# Mutating a nanobody against a CH-like domain

The target was a CH-like domain-containing protein from the obscura group.

Target sequence: MANYFLYPEEQESLNSWLLEWNIELDHRTRNQFRDALPVARLVDRLHTNLVDLSVYKVSTSVAGMQDNWKMFKIRVLKSLKIDLSDMDVEQLALGTSGAIEQLLFCIKYTQHERL

Starting nanobody sequence: EVQLVESGGGLVQPGGSLRLSCTASGMDFSSYFMGWYRQAPGNQRELAATISSGGITIYADSVKGRFTISRDKNTVYLQMNSLKPEDTAVYYCHLAVLVGRDVYPDYWGQGTQVTVSS

All structures and effects here came from comparing computer predictions, and none was measured.

## CDR1 and CDR2 around the target's Gln102 and Tyr7

The first mutant changed serine 53 to alanine and glycine 54 to arginine in the binder's CDR2 loop. Both original residues hydrogen-bonded to the target's Gln102, the glycine through its backbone. In this binder, the pair sharply reduced predicted binding. No reliable binding position emerged, and neither mutation could be blamed alone. The starting design remained the parent sequence, the best so far and the base for new mutants.

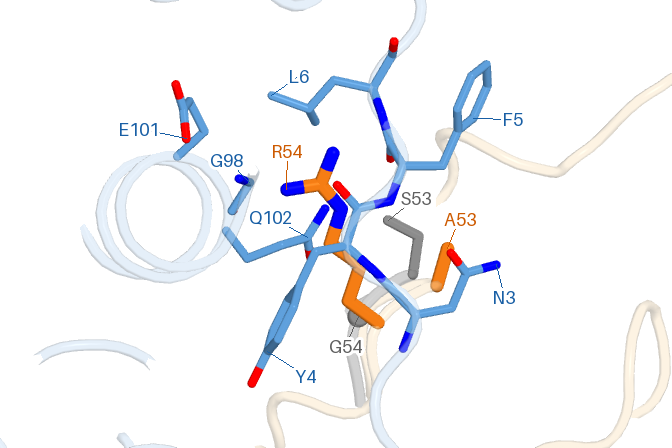
Serine 53 to alanine and glycine 54 to arginine on the parent's pose, with old side chains gray, new ones orange and target residues, including Tyr4 and Gln102, blue. These views use one predicted model apiece and draw its polar contacts as dashes; the text goes by what most predictions agree on, which may be fewer bonds.

The next mutant combined aspartate 28 to threonine in CDR1 with glycine 54 to arginine and threonine 57 to arginine in CDR2. The old residues hydrogen-bonded to the target's Tyr7, Gln102 and Asp83, respectively. If these mutations were introduced, binding was expected to weaken. Thr28 only grazed Tyr7, Arg57 kept the backbone bond, and Arg54 lay against the target's Tyr4, Gly98 and Gln102. New contacts apparently failed to repay the lost bonds.

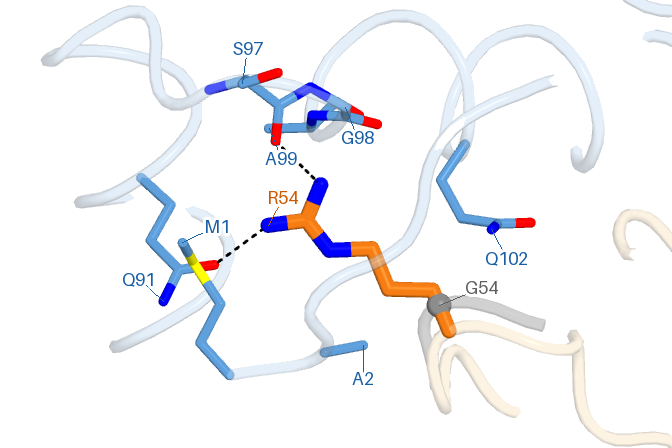
Glycine 54 to arginine, near the target's Ser97, Gly98 and Gln102.

Phenylalanine 33 to lysine replaced a CDR1 ring that rested on the target's Phe105, Cys106 and Tyr109. In the computational screen, it was predicted to weaken binding greatly. The mutant could not be placed with confidence, probably because a charged side chain suited this hydrophobic helix face poorly.

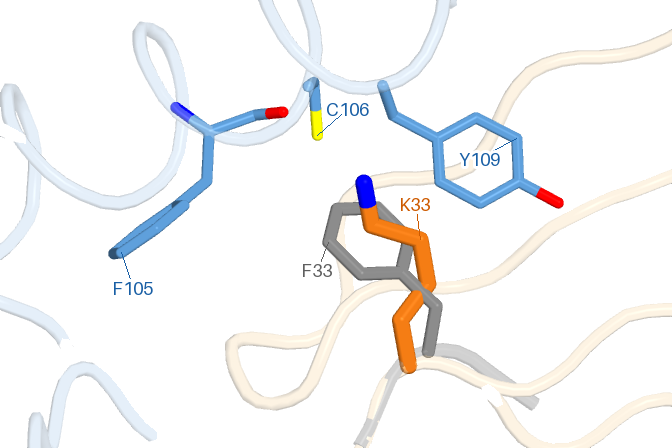
Phenylalanine 33 to lysine on the parent's pose, beside the target's Phe105, Cys106 and Tyr109.

Isoleucine 56 to alanine shortened a CDR2 side chain nestled among the target's Leu84, Gln102 and Cys106. With this mutation made, recognition was predicted to deteriorate severely. No dependable complex resulted, suggesting that a lone methyl group could not fill the space.

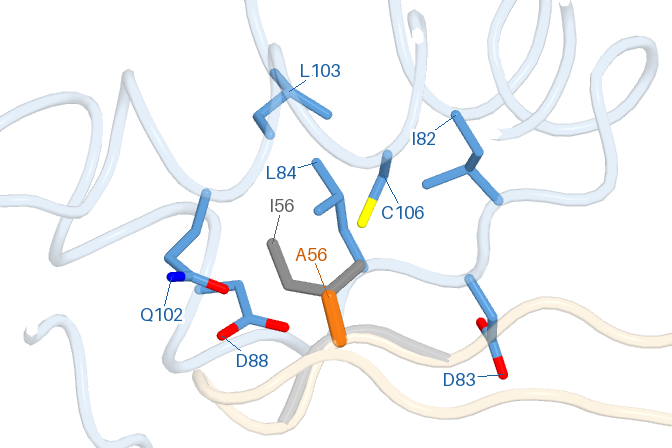
Isoleucine 56 to alanine on the parent's pose, among the target's Leu84, Gln102 and Cys106.

Serine 31 to glycine removed a CDR1 side chain where the binder leaned on the target's Tyr7. In this binder, it boosted predicted binding. Gly31 hydrogen-bonded to Tyr7 through its backbone, perhaps helped by glycine's flexibility in this version of the loop. The mutation joined the parent sequence.

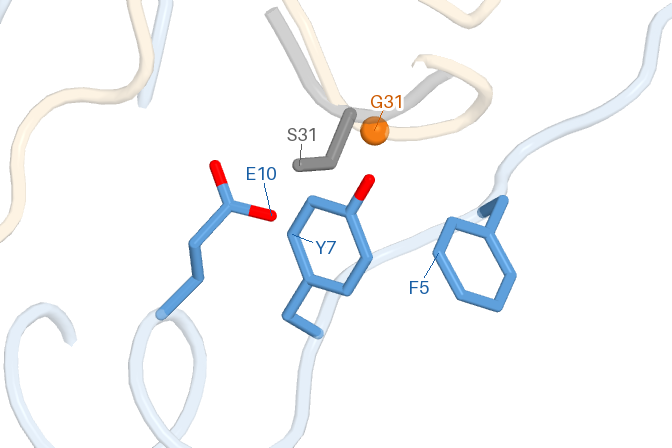
Serine 31 to glycine, with the target's Phe5, Tyr7 and Glu10.

## The target's strand and the binder's CDR3

Tyrosine 32 to phenylalanine in CDR1 came with tyrosine 59 to proline in CDR2. Tyr32 had touched the target's Tyr7, while Tyr59 bonded backbone to backbone with the target's Lys81, beside a short strand. If both were introduced, binding was expected to fall steeply. The binder shifted, Phe32 had no lasting contact, and Pro59 rested on the target's Asp83. Proline lacks a backbone NH, which may explain the lost Lys81 bond.

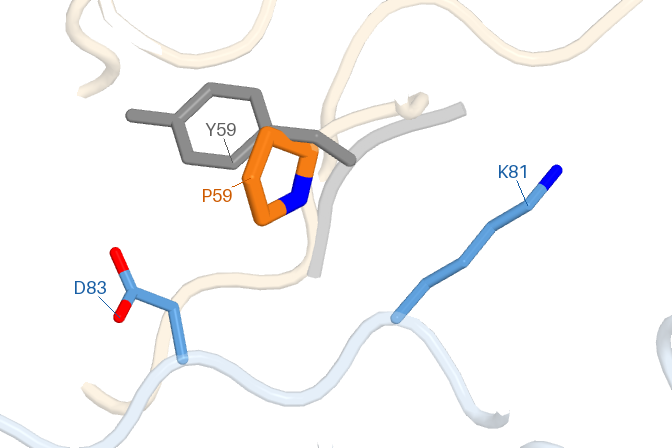
Tyrosine 59 to proline, beside the target's Lys81 and Asp83.

Proline 105 to glutamine and aspartate 106 to asparagine altered two CDR3 residues with no stable hold on the target. The screen predicted stronger binding. Neither new residue made lasting contact, but the binder repositioned: its Tyr32 and Ser53 gained hydrogen bonds to the target's Glu10, while framework Tyr37 lost those to the target's Tyr109 and Glu113. The benefit was presumably indirect, through loop shape or reduced negative charge. Both mutations were carried forward.

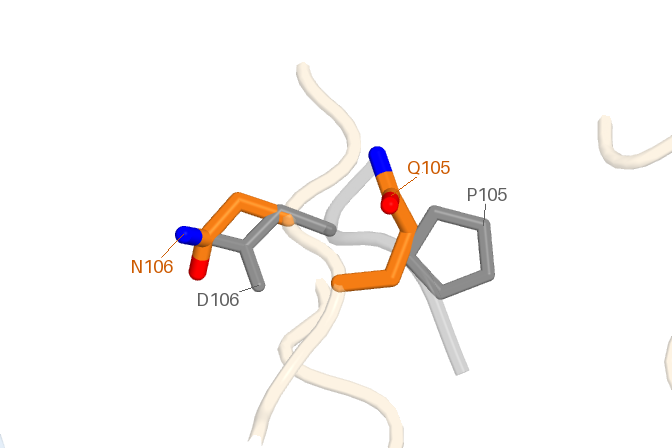
Proline 105 to glutamine and aspartate 106 to asparagine, with the old binder laid onto the new pose.

## The loops against the target's helices

One mutant joined phenylalanine 33 to isoleucine, glycine 54 to serine and threonine 57 to isoleucine. Phe33 had covered its hydrophobic patch, Gly54 brushed the target's N-terminal loop and Gln102, and Thr57 bonded to the target's Asp83 backbone. With all three made, recognition was predicted to deteriorate sharply. There was no reliable pose to inspect, though losing the ring was a plausible contributor.

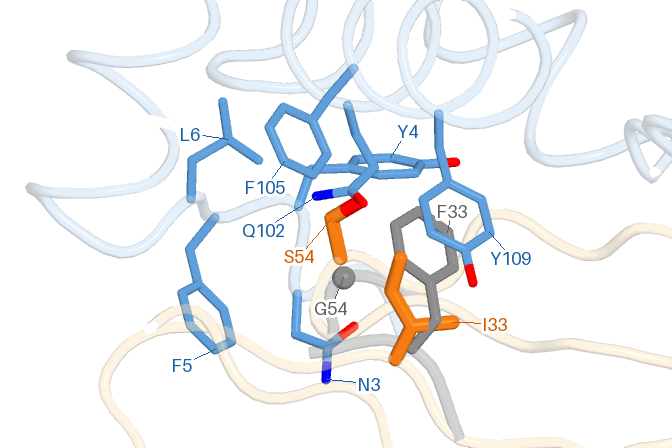
Phenylalanine 33 to isoleucine and glycine 54 to serine on the parent's pose, near the target's Gln102, Phe105 and Tyr109.

In CDR1, serine 30 to asparagine accompanied glycine 31 to histidine. Ser30 had touched the target's Glu9, and Gly31 by now only skimmed its Tyr7 and Glu10. In this binder, the pair left predicted binding about the same. Both new residues met Tyr7, possibly offsetting losses such as the bond from the binder's Tyr32 to Glu10. The parent sequence stayed unchanged.

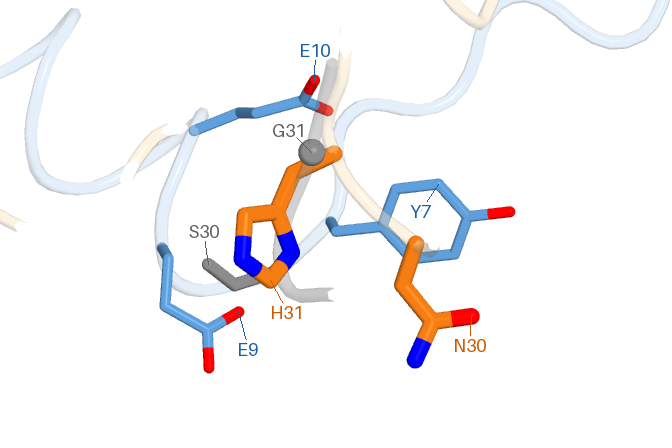
Serine 30 to asparagine and glycine 31 to histidine near the target's Tyr7, Glu9 and Glu10, with the old binder overlaid.

Serine 52 to isoleucine and isoleucine 58 to leucine in CDR2 came with leucine 98 to methionine in CDR3. On the target, Ser52 had hydrogen-bonded to Gln102, Ile58 touched Lys81, Ile82 and Leu115, and Leu98 lay against Glu9 and Glu10. If all three were introduced, binding was expected to weaken. Met98 reached more residues, but Ile52 could only lean on Gln102, and the binder lost bonds to the target's Asp83 and Ser13. Extra packing seemed a poor trade for hydrogen bonds.

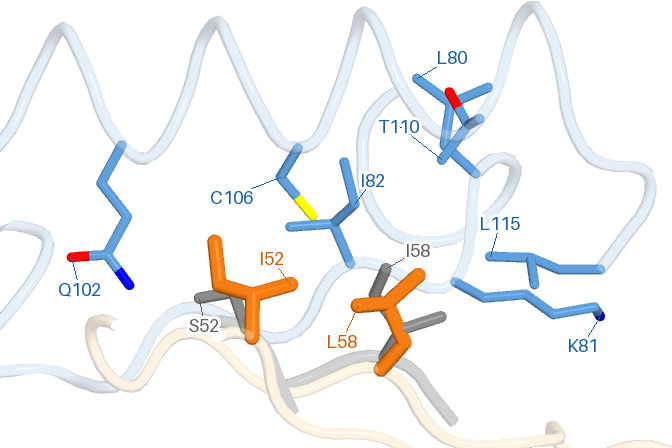
Isoleucine 58 to leucine and serine 52 to isoleucine, with the target's Lys81, Ile82, Gln102 and Cys106.

Phenylalanine 33 to valine put a smaller hydrophobic residue against the target's Phe105, Cys106 and Tyr109. The screen predicted much weaker binding. Val33 reached only Tyr109, implying that the patch needed breadth as well as hydrophobicity.

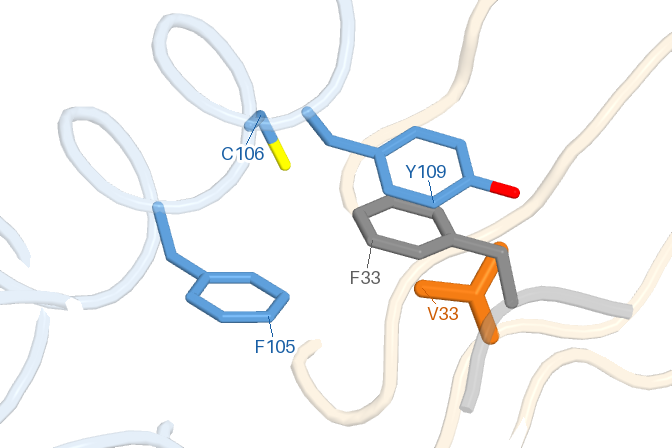
Phenylalanine 33 to valine, facing the target's Phe105, Cys106 and Tyr109.

Another mutant combined tyrosine 32 to phenylalanine, serine 53 to arginine and glycine 54 to aspartate. Tyr32 and Ser53 had each touched the target's Tyr7 and bonded to its Glu10, while Gly54 made only glancing contacts. With these made, recognition was predicted to deteriorate greatly. No trustworthy pose emerged; crowding at the CDR2 tip was one possible cause.

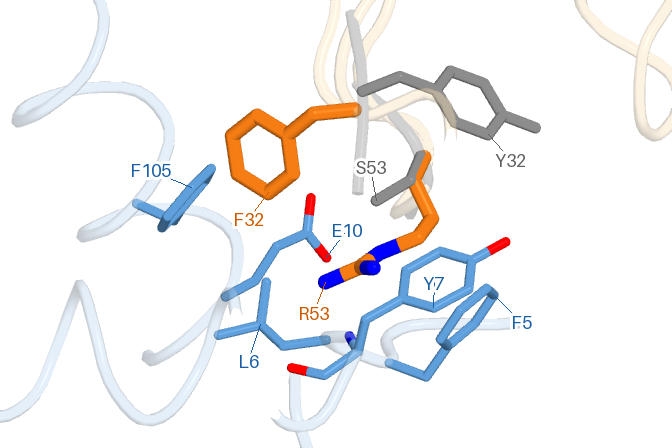
Serine 53 to arginine and tyrosine 32 to phenylalanine on the parent's pose, near the target's Tyr7 and Glu10.

Isoleucine 56 to aspartate, isoleucine 58 to tyrosine and leucine 98 to histidine replaced three aliphatic residues. Ile56 had sat among the target's Leu84, Gln102, Leu103 and Cys106, Ile58 by its Ile82, and Leu98 by its Glu9 and Glu10. In this binder, the trio drastically reduced predicted binding. The complex could not be modelled confidently, perhaps partly because burying a charge at position 56 was costly.

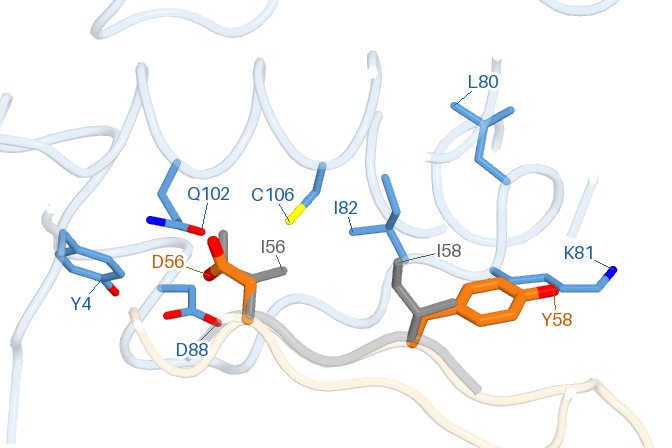
Isoleucine 56 to aspartate and isoleucine 58 to tyrosine on the parent's pose, near the target's Ile82, Gln102 and Cys106.

Leucine 98 to tyrosine, alone, enlarged the CDR3 residue beside the target's Glu9 and Glu10. If it was introduced, binding was expected to weaken greatly. Tyr98 kept both neighbours and added the target's Ser13 and Phe105, while the binder's Ser53 left the target's Tyr7. These contacts did not explain so large a drop.

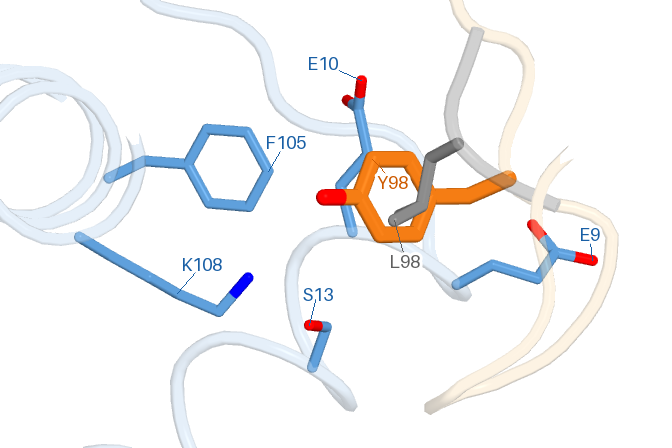
Leucine 98 to tyrosine, with the target's Glu9, Glu10, Ser13 and Phe105.

## Around the target's N-terminal loop

Glycine 31 to serine, serine 53 to glycine and glycine 100 to serine spanned all three CDRs. Gly31 had skimmed the target's Tyr7 and Glu10, Ser53 engaged both, and Gly100 had no lasting contact. The screen predicted stronger binding. Ser31 now hydrogen-bonded to both and touched the target's Phe5, and the binder's Asp28 and Ser30 also bonded to Tyr7. Gly53 made only faint contacts, and Ser100 none that persisted. Trimming position 53 may have let serine serve better at 31 than it had originally, though no mutant isolated this. All three entered the parent sequence.

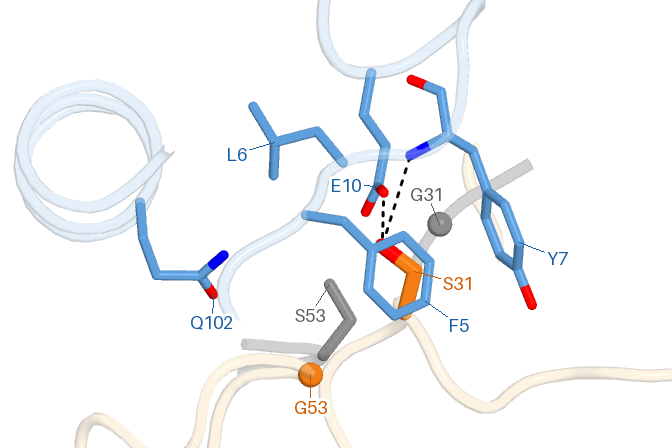
Glycine 31 to serine and serine 53 to glycine near the target's Phe5, Tyr7 and Glu10, with the old binder overlaid.

Phenylalanine 29 to leucine in CDR1 came with serine 31 to aspartate and glycine 54 to leucine. Phe29 had grazed the target's Tyr7, Ser31 held its new bonds, and Gly54's backbone bonded to the target's Gln102. With these made, recognition was predicted to deteriorate severely. No convincing pose was found. Asp31 might have repelled the target's Glu10, or Leu54 disturbed the Gln102 bond.

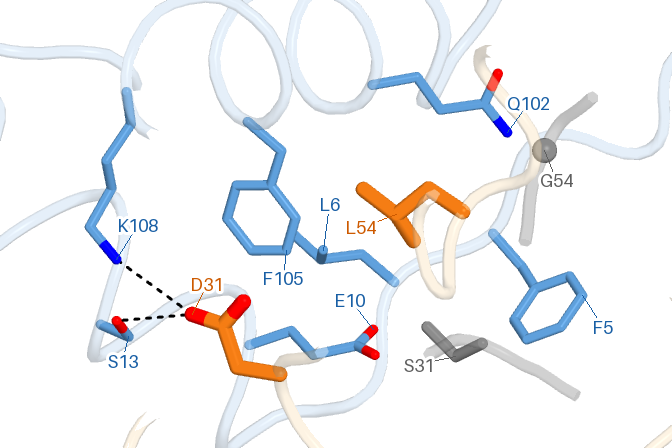
Glycine 54 to leucine and serine 31 to aspartate, with the target's Phe5, Glu10 and Gln102.

Phenylalanine 29 to valine and glycine 54 to aspartate revisited the light touch on the target's Tyr7 and the bond to its Gln102. In this binder, the pair greatly reduced predicted binding. The placement was again unreliable, possibly because either mutation reshaped its loop.

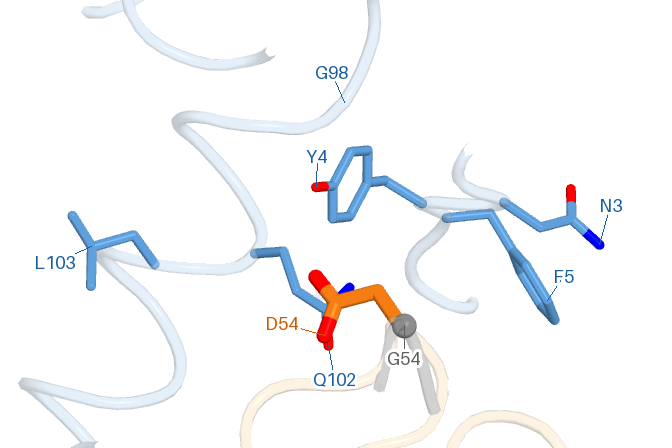
Glycine 54 to aspartate on the parent's pose, near the target's Tyr4, Phe5 and Gln102.

## The whole interface

The best design carried serine 53 to glycine, glycine 100 to serine, proline 105 to glutamine and aspartate 106 to asparagine, with position 31 back at serine. It was predicted to bind far better than the start, through a confidently modelled interface.

Final sequence: EVQLVESGGGLVQPGGSLRLSCTASGMDFSSYFMGWYRQAPGNQRELAATISGGGITIYADSVKGRFTISRDKNTVYLQMNSLKPEDTAVYYCHLAVLVSRDVYQNYWGQGTQVTVSS

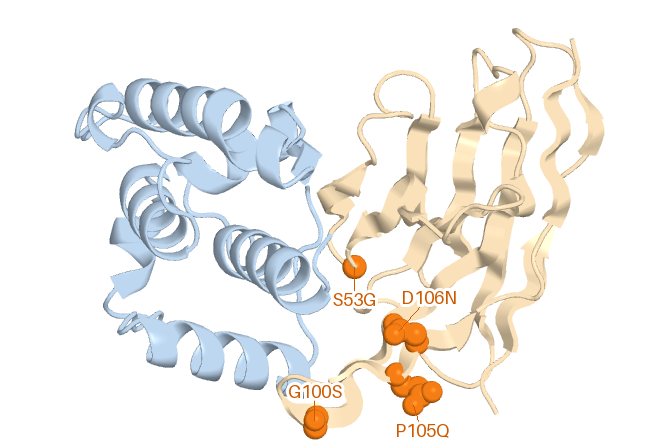
The final complex, with the target pale blue, the binder pale orange and side chains that differ from the start as orange spheres.

The predictions favored two hydrophobic anchors: a broad ring at binder position 33 over the target's Phe105, Cys106 and Tyr109, and a bulky aliphatic residue at 56 by its Leu84 and Leu103. Hydrogen bonds surrounded them. The binder's Asp28, Ser30 and Ser31 held the target's Tyr7, small Ser52 and Gly54 held its Gln102, and the backbones of Thr57 and Tyr59 paired with its Asp83 and Lys81. In CDR3, leucine was preferred at 98, and the neutral, polar pair at 105 and 106 helped without steady contact.

The predictions argued against shrinking either anchor, or placing lysine at 33 or tyrosine at 98. Replacing Gly54 or putting proline at 59 also looked unfavorable, although those mutations were only ever tested alongside others.